User: A leucine on a loop of the target meets two helices of this 63-residue minibinder. The target is a putative nucleotidyltransferase domain protein from Spirochaeta thermophila.

Target sequence: MHGKGRRSFPFDSGGAIPEDEVKPLIGKLIREHLGENGLHPERILLFGSRARGDSSKGSDWDILVIVRERLSIQEKRRISRELRRVFAGKLIPVDILVKTAEELPSYESLPGSITREALHRGVPL

Starting binder: PIDLFELIRKNPKIRRAYQIIKNMFRRYRRRRRYKNDDDNGDDGGETIRDYARKFYKLIREQQ

Predicted structure:
Amino acid sequence: MHGKGRRSFPFDSGGAIPEDEVKPLIGKLIREHLGENGLHPERILLFGSRARGDSSKGSDWDILVIVRERLSIQEKRRISRELRRVFAGKLIPVDILVKTAEELPSYESLPGSITREALHRGVPL
Amino acid sequence: PIDLFELIRKNPKIRRAYQIIKNMFRRYRRRRRYKNDDDNGDDGGETIRDYARKFYKLIREQQ
């Protein structure tokens, strides 16, 4: 109990999962899905406004998933889509980008890259 | 006949799904001035469609 003692008003958040529960849930569900597909996460990073703590109501959860396996572009898009569908089922607005460990060095030389931003400023899930 | 505005107003999950899609579309419009090669060729349209599928599934469940 953090002294948020205004419980006298009924609260209906429109079916949203409380934000303090969303972050660990994202990490858990991503690891479960990857494991079911024989994939090994090297890193799962939260970035963007949710990681900075300056998000507005309804902001997406920006996620970078880095797997150890080499994947084609089509495989990365498929895994990203499958993960999105898990979170869509839970009404969690995610923006998931899947990358492989082998391709990461190519992004370190790209100022303005979303992947580079996530690598430098992201927080682990 | 379905009154979509009434369903959105009355049903918390349908309303939440609608707000998610609306926010994603607003973000998509704000970002489309530059295409980012990071995106694996996905300009955000697949994301919007996946959440739209959930929205319509929730509507069908009210029938």

What surrounds it?

Expert: Target L91 and P93 form a nonpolar patch, with acidic D60, D62 and D95 and basic R77, R84 and R85 elsewhere in the site. All structures and binding effects here are computed, not measured.

User: What happens with D to Y at binder position 38 and Y to T at 51?

Expert: The pair is predicted to destabilize the complex greatly. Loop residue 38 loses hydrogen bonds to target K99 and S113 through T115, meeting D95 and L97 instead. In helix 3, the shorter T51 loses target A88, I92, P93 and V94. The binder docks differently.

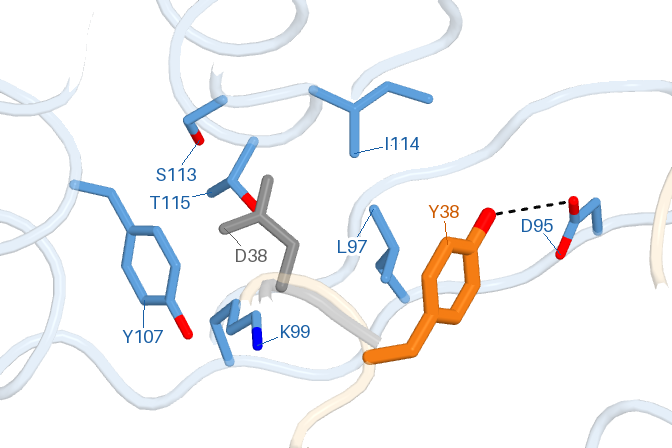
D to Y at position 38 near target K99 and S113, with the old side chain gray, the new orange and target residues blue. Only one of the repeated predictions is pictured each time, with dashes for its possible hydrogen bonds; some don't hold up in repeat predictions, and the text doesn't count them.

User: R to K at 16 and D to P at 38?

Expert: The calculation strongly disfavors them. In helix 2, K16 keeps target L91 but loses A16. Proline has neither a carboxylate nor a backbone NH, which plausibly explains why position 38 loses its hydrogen bonds. The pose shifts.

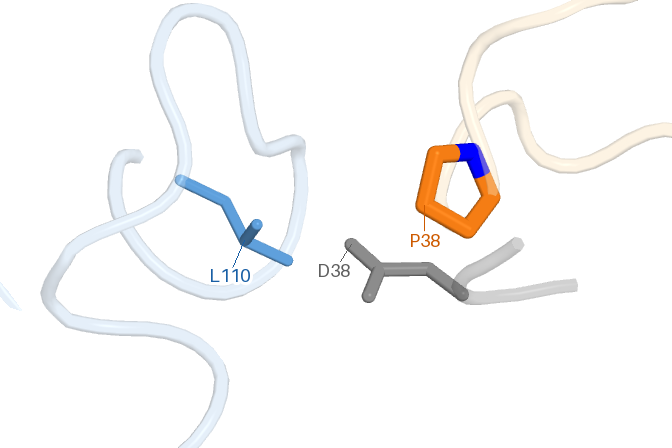
D to P at position 38 near target L110, with the old binder laid onto the new pose.

User: P to F at 12 and Y to F at 51?

Expert: These are predicted to be very harmful. F12 trades target G14 for G15 and A16. F51 keeps nonpolar contacts but, lacking a hydroxyl, loses the bonds to the target's I92 and V94 backbone. Binder D38 also loses bonds, so the cause is unclear.

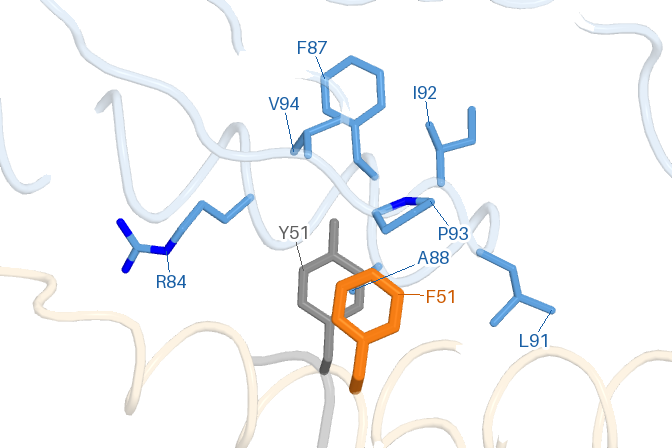
Y to F at position 51 beside target A88, I92 and V94.

User: M to F at 24, D to P at 37, D to E at 42 and D to N at 43?

Expert: Together they are predicted to stabilize the complex, and all four enter the running best. In helix 2, F24 offers a flat ring to target D60 and P93, which methionine also touched. The longer E42 keeps the salt bridge to target R84 while reaching R77 and S80. Loop positions 37 and 43 make no lasting contact before or after. No mutation can be credited alone.

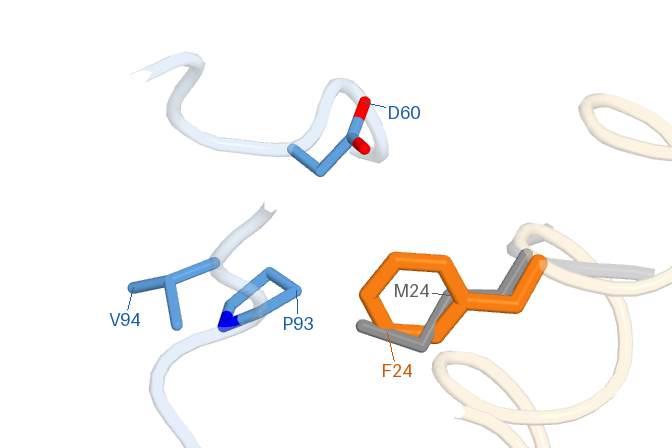
M to F at position 24 beside target D60 and P93.

User: N to D at 23, Y to L at 28, D to F at 38 and E to D at 42?

Expert: This design is heavily disfavored and has no reliable placement. Phenylalanine cannot reproduce D38's side-chain hydrogen bonds, and D23 brings negative charge near the target's acidic patch; either may contribute.

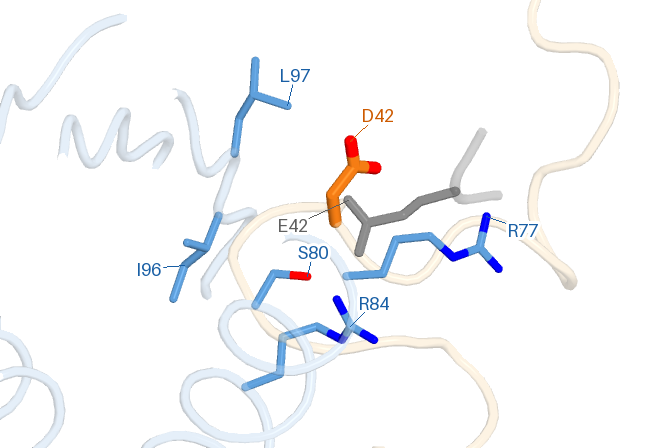
E to D at position 42 near target R77 and R84, with the variant laid onto the earlier pose.

User: R to M at 16 and K to R at 54?

Expert: The calculation favors this pair, and both join the running best. Nonpolar M16 stays against target L91, giving up a backbone hydrogen bond and contact with A16. R54 keeps target A88 and G89 but leaves L91. The gain may arise elsewhere: binder F5, I8 and Y18 now gather around target F9. Binder D39 also takes over from D38 at target S113 through T115.

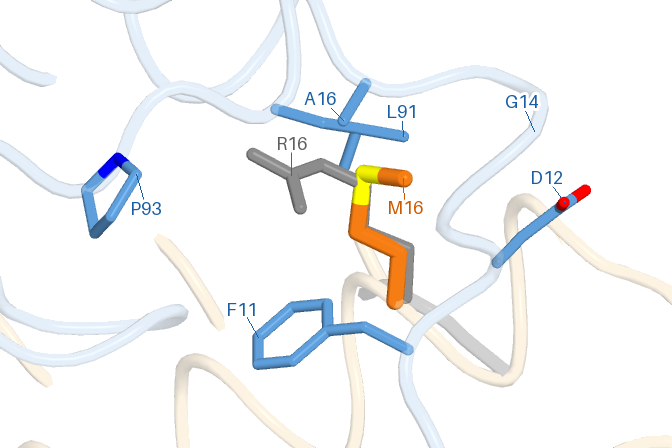
R to M at position 16 beside target L91.

User: F to A at 5, I to V at 8, N to R at 23 and N to D at 40?

Expert: A large destabilization is predicted. The smaller helix 1 side chains lose target F9, while R23 keeps the bond to target G58. In the loop, D40 forms salt bridges with target K76 and K99 but loses N40's backbone bonds to R77 and V98. The pose shifts.

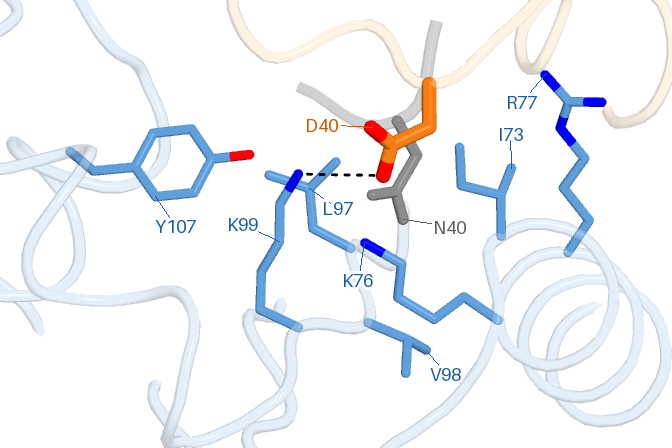
N to D at position 40 among target K76, V98 and K99.

User: F to Y at 24, E to D at both 42 and 46, and R to E at 54?

Expert: The set is predicted to be very harmful. Y24 trades target D60 for a bond to V94, and position 46 still only grazes target R84. D42 loses target R77 and lies near D95, a possible repulsion. E54 loses the bond to target G89's backbone, perhaps because glutamate lacks a side-chain donor.

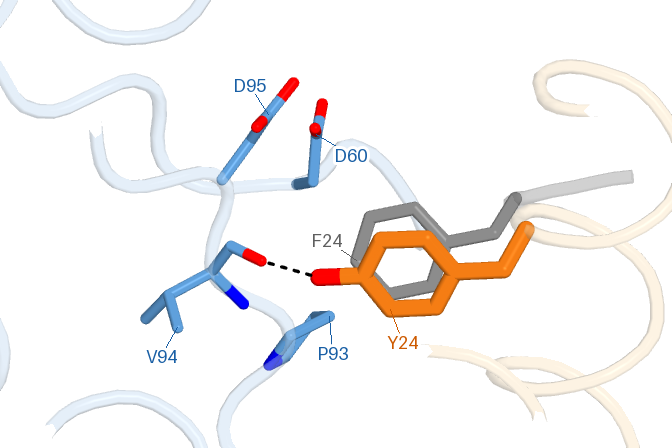
F to Y at position 24 beside target P93 and V94.

User: Just N to R at 23 and N to D at 40?

Expert: This pair is also strongly disfavored, even with helix 1 unchanged. R23 retains target G58, and D40 again swaps backbone bonds for salt bridges. Asparagine's amide can donate a hydrogen bond where aspartate cannot, which may matter more than charge pairing, though R23 could share the blame.

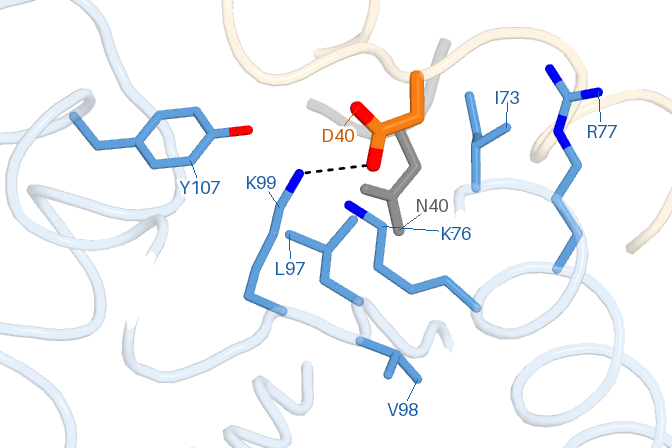
N to D at position 40 near target R77, V98 and K99.

User: K to Q at 13 and N to R at 23?

Expert: They are predicted to destabilize the complex sharply. Q13 still touches target L91, and R23 adds a bond to target S59. Yet the cluster around target F9 comes apart, suggesting that a local gain can accompany a costlier loss.

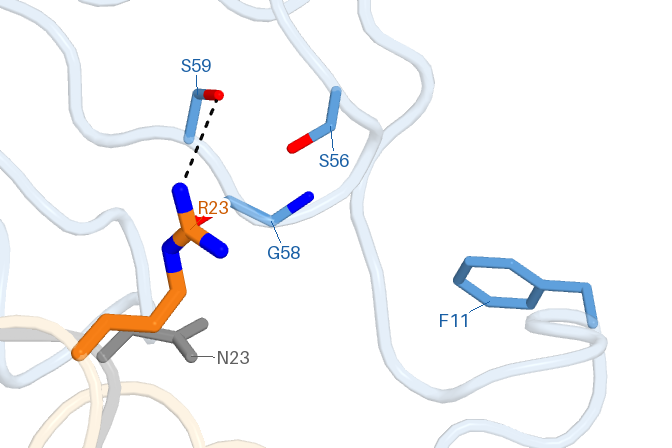
N to R at position 23 beside target G58 and S59.

User: I to A at 8, M to L at 16, A to L at 17 and D to L at 39?

Expert: The calculation strongly disfavors them and finds no dependable pose. Leucine cannot replace D39's side-chain bonds to target S113 and T115, and alanine offers target F9 less surface. The changes at 16 and 17, near target L91, may also contribute.

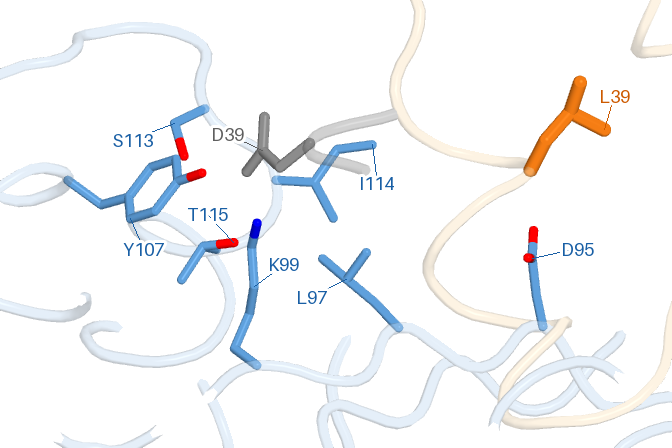
D to L at position 39 near target S113 and T115, with the variant laid onto the earlier pose.

User: F to A at 5, N to D at 40, I to A at 48 and R to D at 53?

Expert: These are predicted to be very harmful, leaving the placement uncertain. They remove a ring that touched target F9 and the amide beside target V98. D53 should suit nearby target R85 better than arginine, but any benefit is hidden. I48 had no stable target contact.

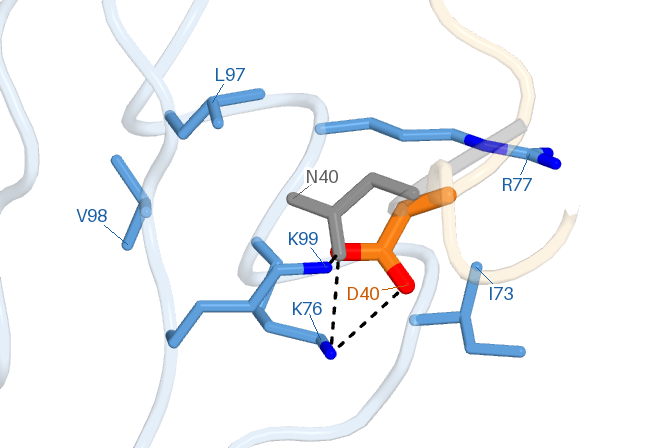
N to D at position 40 near target V98 and K99.

User: F to M at 24, N to D at 40, E to D at 42 and G to A at 44?

Expert: The predicted destabilization is large. M24 keeps target P93 but loses D60. D40 and D42 merely brush target R77, losing the loop's links to V98, K99 and R84. A44, like glycine, stays off the target, though it may restrict the loop's shape.

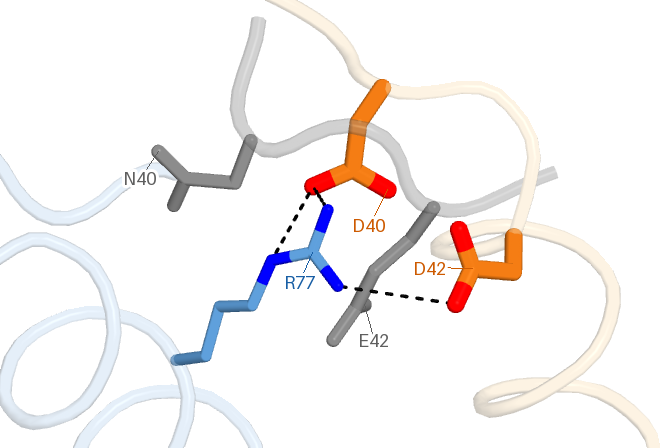
N to D at position 40 and E to D at 42 near target R77, with the old binder laid onto the new pose.

User: Q to E at 19, I to T at 20, N to Y at 23 and D to A at 50?

Expert: This design is heavily disfavored. E19 loses target F11, the smaller T20 loses target L91, and uncharged A50 forfeits salt bridges to target R84 and R85. Y23 trades target G58 for S59 and D60, while the pose shifts and the contacts with target F9 vanish.

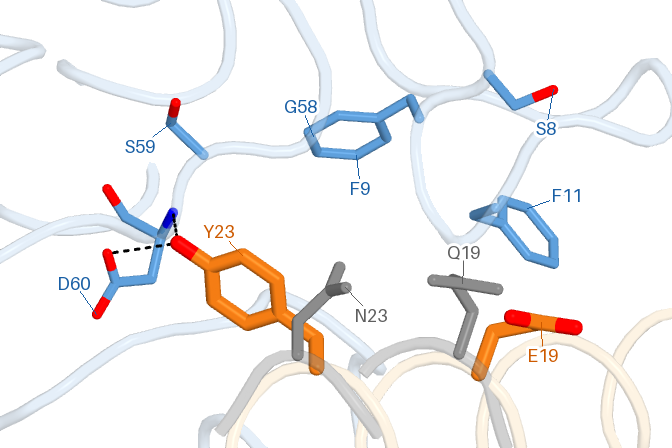
N to Y at position 23 and Q to E at 19 near target F11, G58 and D60.

User: K to Q at 13 and Q to A at 62?

Expert: The pair is predicted to be harmful. Q13 keeps target L91, and position 62 stays off the target. Binder D39 loses contacts with target L97 and K99, but the mutated residues' own contacts do not explain the result.

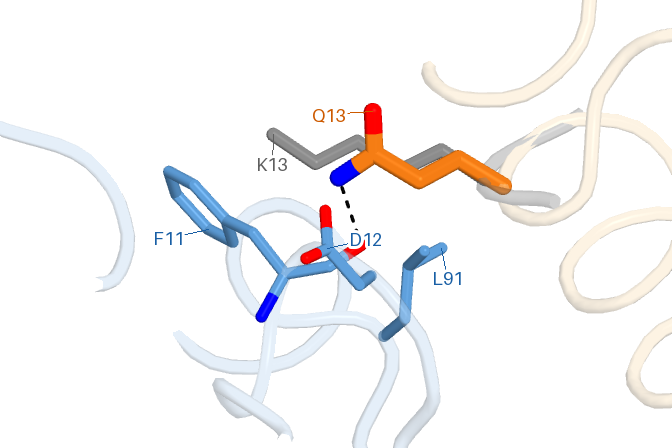
K to Q at position 13 beside target L91.

User: D to E at 39 and Q to A at 62?

Expert: The calculation strongly disfavors these. A62 again makes no contact, while E39 loses all of aspartate's, and binder N40 loses target I73 and R77. The charge is unchanged, so the extra length probably fits poorly.

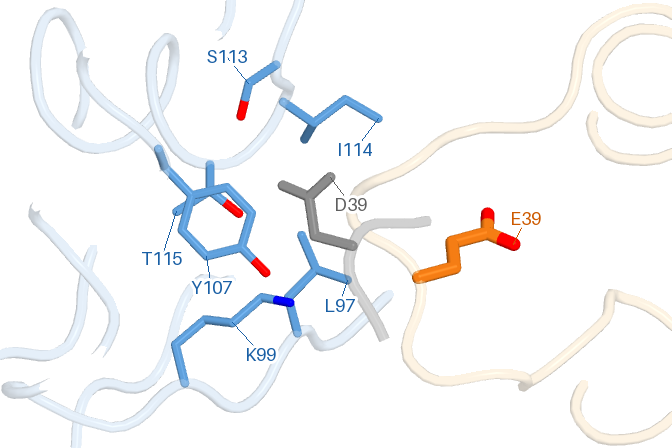
D to E at position 39 near target K99, S113 and T115.

User: N to Y at 11 and D to E at 39?

Expert: They are predicted to destabilize the complex severely, with no trustworthy pose. Loop residue N11 had no lasting target contact. A second large loss with E39 points toward that mutation, although it never appears alone.

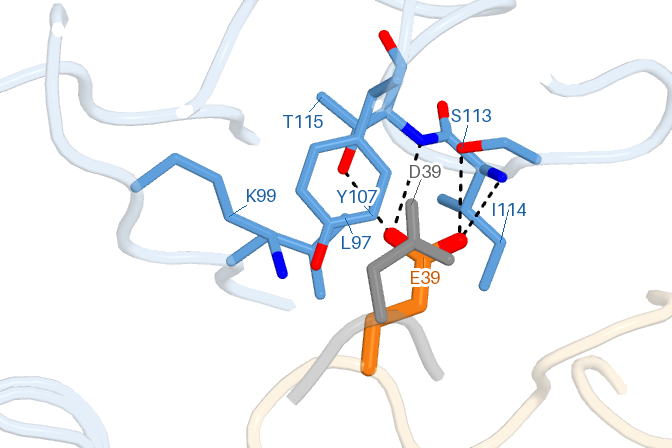
D to E at position 39 near target S113, I114 and T115.

User: Which design is best overall?

Expert: The one carrying M16, F24, P37, E42, N43 and R54. The calculation favors it far above the start and is confident in its interface.

Final binder: PIDLFELIRKNPKIRMAYQIIKNFFRRYRRRRRYKNPDDNGENGGETIRDYARRFYKLIREQQ

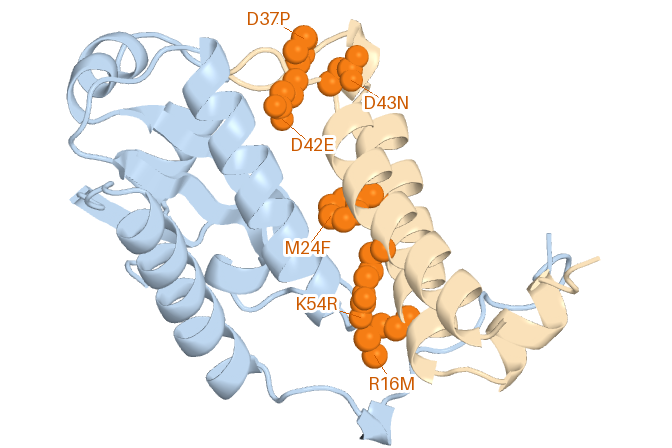
The final complex, with the target pale blue, the binder pale orange and changed side chains as orange spheres.

User: What does this target want from a binder?

Expert: The predictions favor short polar loop residues: aspartate at 39 for target S113 through T115, and asparagine at 40 for target V98 and K99. They favor nonpolar binder M16, I20 and F24 over target L91 and P93, and binder F5, I8 and Y18 around target F9.

Binder Y51 and R54 supply hydrogen bonds to the target backbone. Acidic binder E42 and D50 suit target R84, while binder R27 meets target D60, D62 and D95.

Since mutations come in groups, individual effects remain inferences. The predictions argue against replacing the aspartates at 38 or 39, putting an acid at 40, enlarging N23, removing Y51's hydroxyl or shrinking the side chains around target F9.